Seventeen edits to a small helical binder for a PepSY-like protein

The target is a PepSY-like beta-lactamase-inhibitor protein from Prolixibacteraceae, and the sequence shown may be one domain of it. The binder is an 85-residue minibinder built from helices.

Target sequence: MKPKILIILTVILTIGSQCANGQEIFDTIRKYRVERIKKENPKSFDSEAKETINSGISELEKVFSIIKKKYKTDFTVIDSLFIISGYDLETGFSNGRIWDKKGNEFRFERKFELKNFKIENETLSVEKVTPKYLSRAEFPILQDFDPLIELIEKKDTSEIFKLQSENATLSGWSYNVSIITHYNGKYKIFEFPLSSFWIK

Starting binder sequence: MDHKDVVVALIRQYKFELRSRNYSPGGKPLSPEVVERAEEILSSARKKLKKGDPDPESIEQELAPLSNNPKLEAIAGRLIERLGE

Folding the sequences together gives this model.
């Protein structure tokens, strides 16, 4: 094979592999969450748990797409990515905040309906955090997590859990923290739940 | 949103929270046996709610054993409250 043809084929295969990398972050998160439930709570791994995982992954896919298209930030290739996300199935909302160490921060909200025990009729908004945004109280519950941001970035789960265990309740809001690092085309995922955090 | 759908969704949410390694009321996680029994109770109530037209009193009776544990009493109360809405 002539060297120019090999170079062209290598570039084509590399481009195809790079397109697949964007999907790989979501596949990796899904596998991580499935494996965590199967290992820790095998009796809890049913069709509804699968639907909850898939809905959360679909939400992240849409959020990343909006952030890339509207704000020109590609979170699939960021070295360190932090996500706090949660949902309230009673009212049909989910929301979250997503940030990196380069000063990018976004907040998102999804509204949906439960119909025949399935999530339907979704709407999704994504907003970049700016000084004007921070002066508004549109996402007040996500601001309750502000004291945890540095602890999350440091993975100081011992201090986070200490703060939560002093005030733990069953809130009906379930929040999850995702810490995603990307190095040499590999994703490492560390996730832990947050119960309610009381600053009110 | 149908109140029955909301109660079924709450059951799903509580099962996830109960199985969370970080759910530690008062700094001590619930024992595996308590969690497993609570999940069985919630699953049984969920099955009844998904089949046709369940008697609310029957669902309340299914959930009643959760109240035997003070750390789980609020779950039963909230589910019964939302079931009556």
């Amino acid at each position: 094979m002539k060297p120019k043809i090999l170079i062209i084929l290598t570039v084509i295969l590399t481009i195809g592999s790079q397109c697949a990398n964007g999907q790989e972050i979501f596949d990796t998160i899904r596998k991580y969450r499935v494996e965590r439930i199967k290992k820790e709570n095998p009796k809890s791994f049913d069709s509804e748990a699968k639907e909850t995982i898939n809905s959360g992954i679909s939400e992240l896919e849409k959020v990343f797409s909006i952030i890339k298209k509207k704000y020109k930030t590609d979170f699939t290739v960021i070295d360190s990515l932090f996500i706090i996300s949660g949902y309230d199935l009673e009212t049909g909302f989910s929301n979250g905040r997503i940030w990196d160490k380069k000063g990018n921060e976004f907040r998102f909200e999804r509204k949906f309906e439960l119909k025949n025990f399935k999530i339907e009729n979704e709407t999704l908004s994504v907003e970049k955090v700016t000084p004007k945004y921070l002066s508004r109280a549109e996402f007040p519950i996500l601001q309750d997590f502000d004291p945890l941001i540095e602890l999350i970035e440091k993975k100081d789960t011992s201090e986070i859990f200490k703060l939560q265990s002093e005030n733990a309740t069953l809130s009906g809001w379930s929040y999850n923290v995702s810490i995603i690092t990307h190095y040499n085309g590999k994703y490492k995922i560390f996730e832990f739940p947050l119960s309610s955090f009381w600053i009110k | 949103m149908d109140h029955k759908d909301v109660v079924v969704a709450l059951i799903r949410q509580y099962k996830f929270e109960l199985r969370s390694r970080n759910y530690s009321p008062g700094g001590k996680p619930l024992s595996p046996e308590v969690v497993e029994r609570a999940e069985e109770i919630l699953s049984s109530a969920r099955k009844k709610l998904k089949k046709g037209d369940p008697d609310p009193e029957s669902i309340e009776q299914e959930l009643a054993p959760l109240s035997n544990n003070p750390k789980l009493e609020a779950i039963a109360g909230r589910l019964i409250e939302r079931l009556g809405e």

The site on the target mixes charge and grease. One helical stretch runs from Arg36 to Ile53 and carries the acids Glu40, Glu48 and, in a nearby loop, Asp46. Beside it lie strand residues Tyr87 and Asp88, with Leu89 and Glu90 just after. On another side, Ile160, Phe161, Phe190, Phe192 and Pro193 offer an oily surface near the loop around Leu170.

Every pose and every verdict here is computed, resting on how a structure prediction model judged the interface; nothing was measured. Each mutant is compared with the reference, the best design so far, and replaces it only if it comes out ahead.

Problem: What does P32S do, at the start of the binder's helix 2? The starting design has no reliable predicted placement on the target, so Pro32 has no contacts to describe.

Solution: The mutant comes out about level in the prediction, and the reference stays. Ser32 has no dependable placement either, so the contacts cannot say what the swap does.

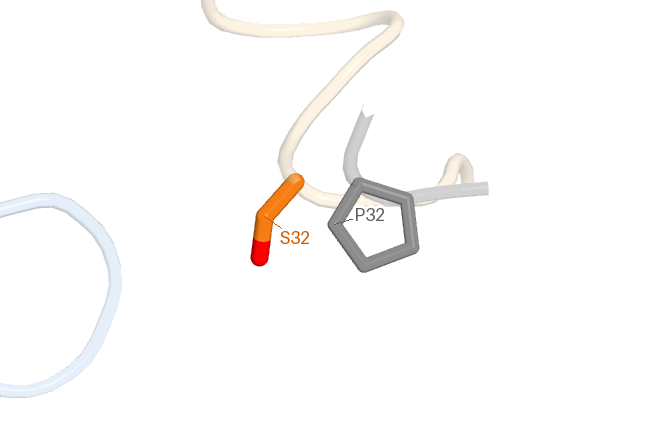
P32S in close-up, with the old side chain gray and the new one orange; no target residue (blue) is close enough to be drawn. Here and below, any dashes link polar atoms that lie close in one sampled model; the text follows the consensus of the predictions, so the two can differ.

Problem: What happens with Y23G, at the end of helix 1, together with G26L in the loop that follows? The old contacts are again unknown.

Solution: This mutant comes out far ahead in the prediction and becomes the reference. The binder now has a readable pose. Leu26 rests against the target's Thr157 and Phe192, while Gly23 only grazes Arg36. An oily side chain plausibly suits this oily patch, but the two swaps are not separated.

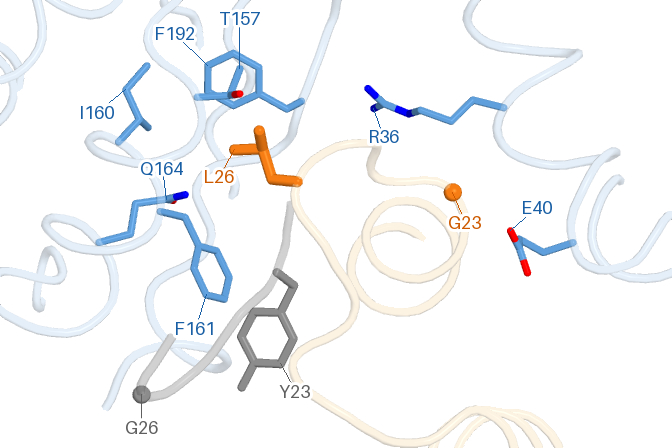
Y23G and G26L, with the old binder laid onto the new pose, near target residues Thr157, Phe161 and Phe192.

Problem: Can helix 1 take R12I and R21P together? Arg12 sits against the target's Glu48 and Leu89, pairs with Glu51 and hydrogen-bonds to Thr52. Arg21 lies against Pro193.

Solution: The mutant falls far behind in silico, and the predicted placement is lost. Proline tends to disrupt helices, which may be the cause, though the pair leaves the blame shared.

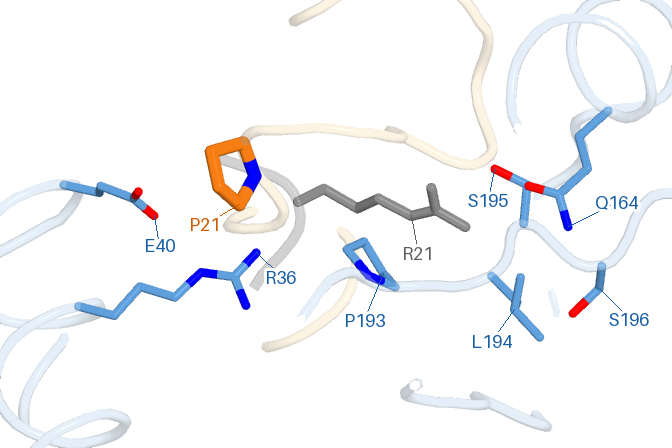
R21P in close-up, near target residues Arg36, Glu40, Pro193 and Leu194.

Problem: What does M1Y change at the binder's first residue, where Met1 touches the target's Leu114?

Solution: The mutant outperforms the reference in silico and takes its place. Oddly, Tyr1 holds no lasting contact with the target. Elsewhere, Gln13 now meets Leu89, Ser20 hydrogen-bonds to Arg36, and the backbone of Lys71 bonds to that of Leu170. The contacts do not show how Tyr1 would bring this about.

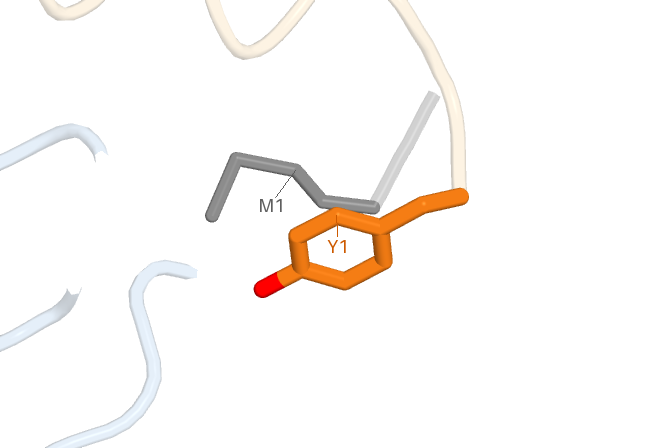
M1Y, with the old binder laid onto the new pose; no target residue is close enough to be drawn.

Problem: Does Y14V matter in helix 1, where Tyr14 makes only light contact with the target's Gly172?

Solution: It does: the mutant comes out far behind in the prediction, with no trustworthy pose left. So light a contact does not explain so large a drop. Perhaps the bulky aromatic ring also supports the binder itself.

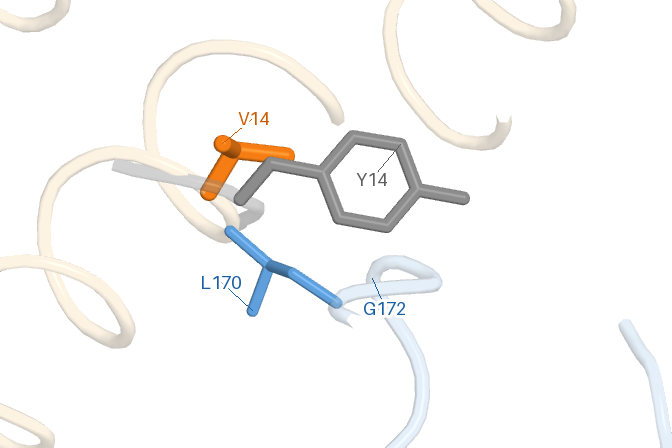
Y14V in close-up, near target residues Leu170 and Gly172.

Problem: How do N22R, at the end of helix 1, and S24H, in the next loop, fare together? Asn22 hydrogen-bonds to Asn41 and to the backbone of Glu40; Ser24 sits against Pro193.

Solution: The pair underperforms in silico by a wide margin. Yet Arg22 keeps the contacts of Asn22, and His24 adds Phe192 to Pro193. What disappears is nearby: Ser20's bonds to Arg36 and Arg21's bond to the backbone of Leu194. The local contacts do not explain the result.

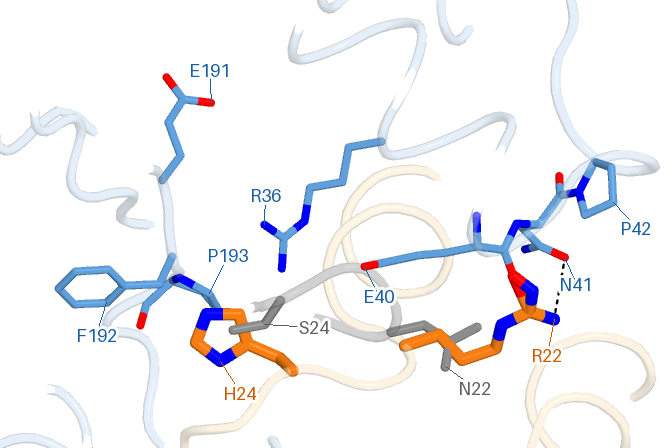
N22R and S24H in close-up, near target residues Glu40, Asn41, Phe192 and Pro193.

Problem: What if the charge is reversed in helix 4, with R82E? Arg82 pairs with the target's Glu90.

Solution: The mutant drops far behind in the prediction and loses its dependable pose. The likely reason is simple: an attraction between opposite charges becomes a repulsion between two acids.

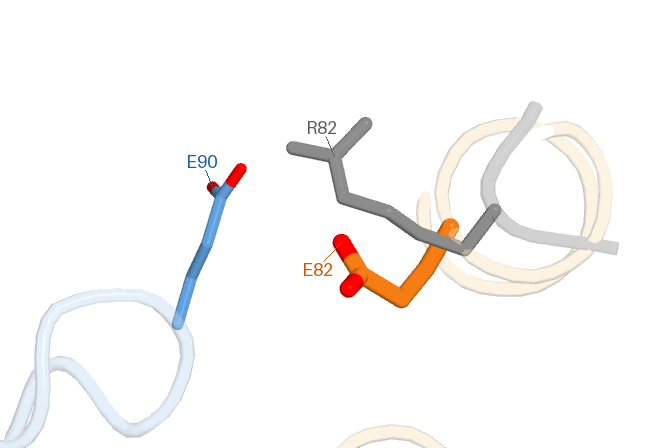
R82E in close-up, near target residue Glu90.

Problem: Is there room for G27Y in the loop after helix 1, where Gly27 lightly touches the target's Phe161?

Solution: The mutant comes out far behind in silico. Tyr27 does reach Pro193, but Phe16 loses Ala49, Pro25 loses Phe190 and Ser20 loses its hydrogen bond to Arg36. A large side chain here probably shifts its neighbors.

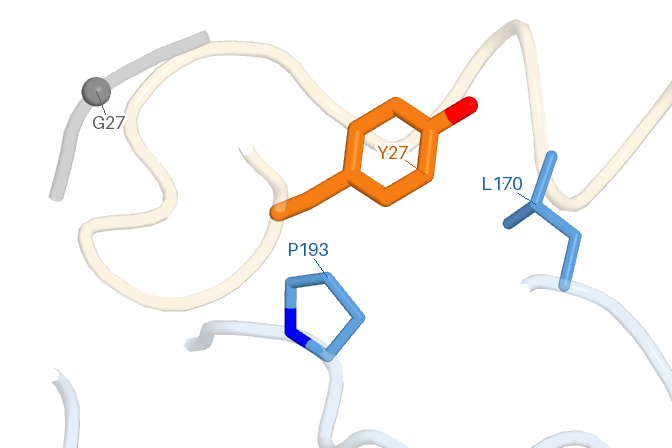
G27Y, with the old binder laid onto the new pose, near target residues Leu170 and Pro193.

Problem: What do A9S and Q13P do to the middle of helix 1? Ala9 nestles against the target's Leu89. Gln13 covers Tyr87 and Leu89 and hydrogen-bonds to the backbone of Leu89.

Solution: Together they underperform heavily in the prediction, leaving no pose to trust. Proline inside a helix is the likelier culprit, but A9S is never tested alone.

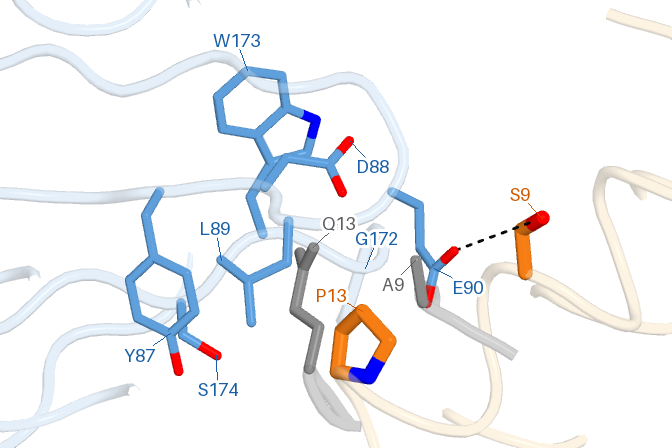
A9S and Q13P in close-up, near target residues Tyr87, Asp88, Leu89 and Glu90.

Problem: How does R12I do when joined by D2S near the start of the chain? Asp2 has no lasting contact, while Arg12 rests on Glu48 and pairs with Glu51.

Solution: The mutant comes out roughly level with the reference in silico, so the reference stays. Ile12 still lies against Glu48, without the charge pair. Tyr1 picks up Thr91, Gly92 and Glu113, while Arg78 loses its salt bridge with Asp88. Gains and losses may offset each other.

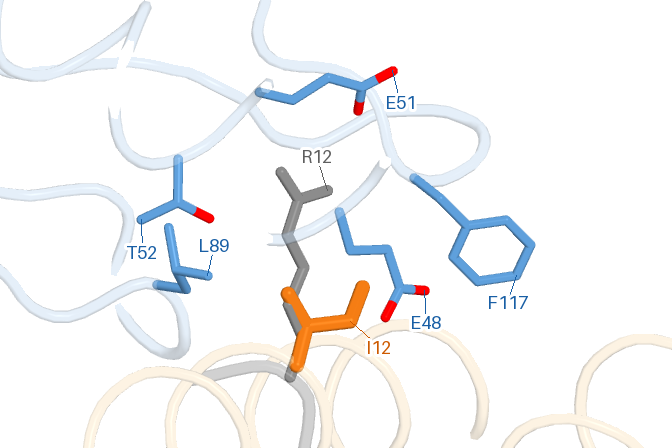
R12I in close-up, near target residues Glu48, Glu51, Thr52 and Leu89.

Problem: Can R21E work on its own in helix 1? Arg21 spans the target's Leu170, Pro193 and Ser195 and hydrogen-bonds to the backbone of Leu194.

Solution: It comes out far behind in the prediction. Glu21 makes only slight contact with Pro193 and Ser195, and the bond to Leu194 is gone. A shorter side chain probably covers less of this surface.

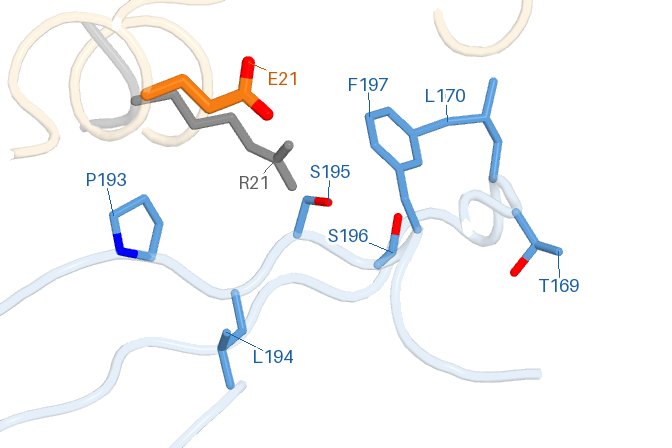
R21E in close-up, near target residues Leu170, Pro193, Leu194 and Ser195.

Problem: What follows from R12H and K15E, both in helix 1? Arg12 rests on Glu48 and pairs with Glu51, while Lys15 grazes Asp46.

Solution: The mutant underperforms in silico by a large margin, and its placement is no longer reliable. Putting an acid at position 15, facing an acidic stretch of the target, likely hurts, though R12H shares the trial.

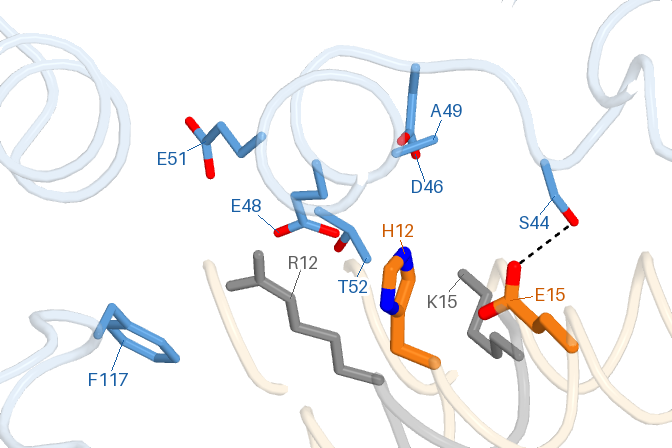
R12H and K15E in close-up, near target residues Asp46, Glu48, Glu51 and Thr52.

Problem: Does R21E fare differently beside R19K? Arg19 pairs with the target's Asp46 and bonds to Asn41 and Ser44; Arg21 has the contacts described before.

Solution: The mutant comes out behind in the prediction, a plain loss rather than a steep one. Lys19 keeps the pair with Asp46 and reaches Ile37 and Ala49. Glu21 keeps only Pro193, again suggesting that it covers too little.

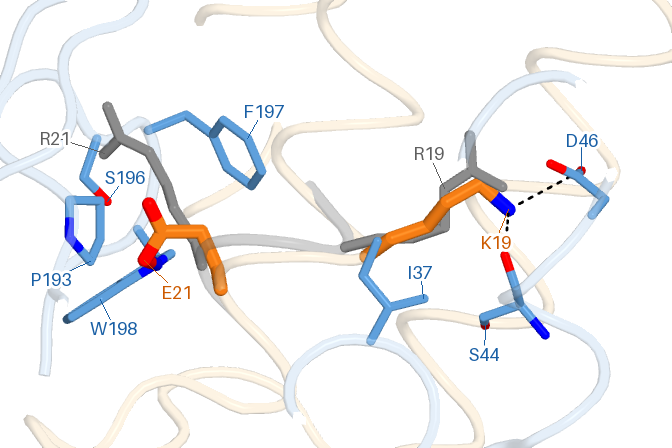
R19K and R21E in close-up, near target residues Ile37, Ser44, Asp46 and Pro193.

Problem: What about G27F, in the same loop spot where Gly27 brushes Phe161?

Solution: The mutant lands far behind in silico. Phe27 gains Ala168, Thr169 and Pro193, yet Pro25 lets go of Glu191 and Arg78 loses Asp88. As with tyrosine, bulk at this position seems to cost more than its new contacts return.

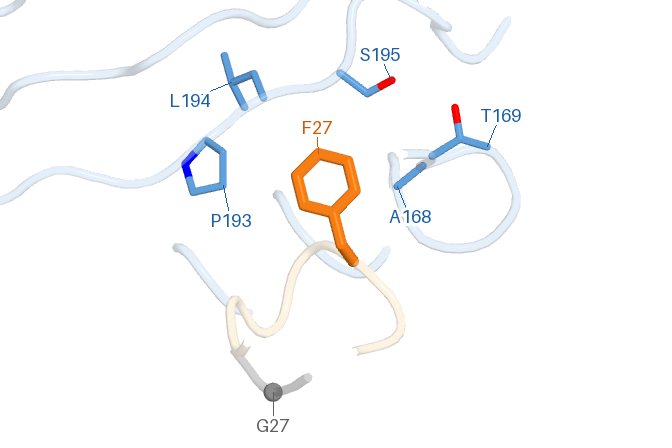
G27F, with the old binder laid onto the new pose, near target residues Ala168, Thr169 and Pro193.

Problem: How much does one carbon matter in L26V? Leu26, in the loop, fills in against the target's Thr157, Ile160, Phe161, Phe190 and Phe192.

Solution: A great deal: the mutant comes out far behind in the prediction. Val26 reaches only Phe161. Valine is equally oily but shorter, so it probably leaves the patch poorly covered.

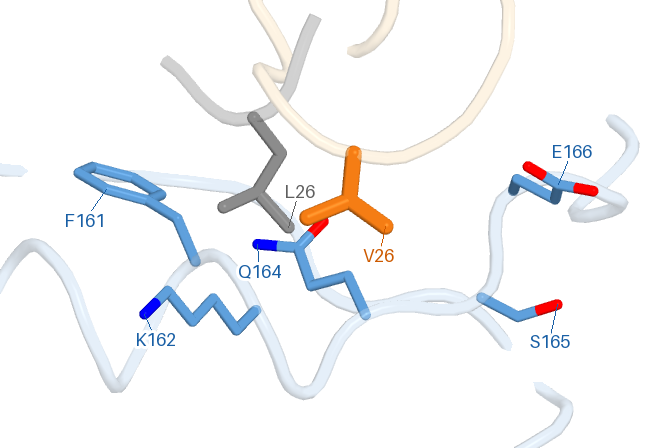
L26V, with the old binder laid onto the new pose, near target residues Phe161, Lys162 and Gln164.

Problem: Can helix 1 accept D5E with F16L? Asp5 lightly touches the target's Phe117, and Phe16 sits among Ile37, Ala49, Thr52 and Ile53.

Solution: The pair underperforms strongly in silico. Glu5 actually gains a hydrogen bond to the backbone of Asn116, while Leu16 gives up Ile53. The smaller side chain at 16 may fill its pocket less well, but the swaps are not separated.

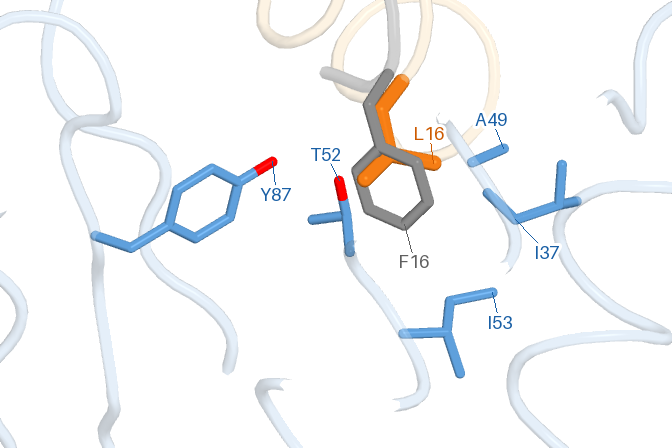
F16L in close-up, near target residues Ile37, Ala49, Thr52 and Ile53.

Problem: What if two arginines in helix 1 turn oily, with R12I and R19L? Arg12 rests on Glu48 and pairs with Glu51. Arg19 pairs with Asp46, touches Asn41 and Ser44, and bonds to both.

Solution: The mutant comes out ahead in the prediction and becomes the reference. Ile12 stays on Glu48, and Leu19 keeps Asn41 and Ser44, including its backbone bond to Asn41. Lys15 now pairs with Asp46, which may make up for the charge lost at 19.

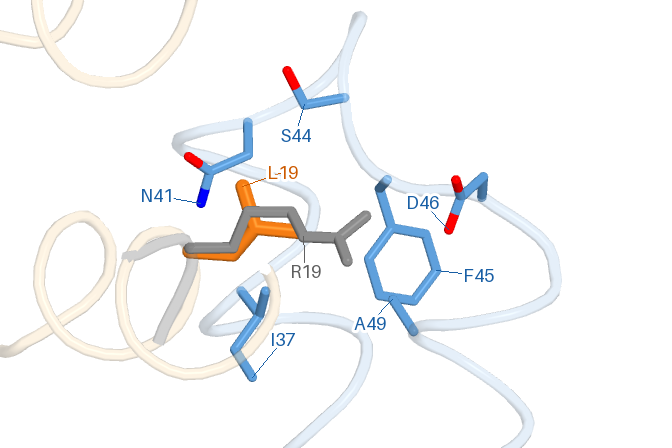
R19L in close-up, near target residues Ile37, Asn41, Ser44 and Asp46.

That reference is the best design of the run, far ahead of the start in the prediction, and it carries M1Y, R12I, R19L, Y23G and G26L: YDHKDVVVALIIQYKFELLSRNGSPLGKPLSPEVVERAEEILSSARKKLKKGDPDPESIEQELAPLSNNPKLEAIAGRLIERLGE

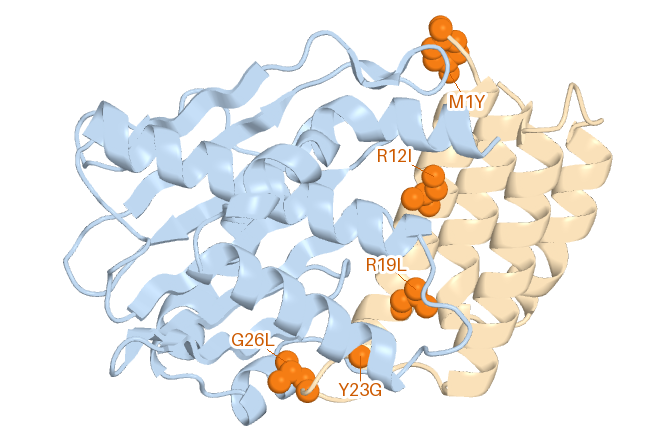
The whole final complex, target pale blue and binder pale orange, with the side chains that differ from the start shown as orange spheres.

What does this target want from a binder? The predictions favor a helix 1 that lies along the acidic helical stretch, followed by a loop that reaches the oily patch. In that loop, position 26 wants leucine's full length, since valine alone costs a lot. Position 27 wants to stay glycine: tyrosine and phenylalanine each fail there.

Charge matters at chosen points. Position 82 wants a basic residue facing Glu90, and position 21 wants a long basic one across Leu170 and Pro193, not glutamate. Lysine at 15 suits Asp46 and Glu48, though the acid tried there came with a second swap. Not every arginine is needed: isoleucine at 12 and leucine at 19 do well together.

Tyr14 is worth keeping, even though its contacts do not say why. Phe16 looks well matched to its oily pocket, but leucine was tried there only alongside D5E. Proline inside helix 1 is best avoided, with the caution that both attempts came in pairs. Tyr1 helps in the prediction for reasons the contacts leave open.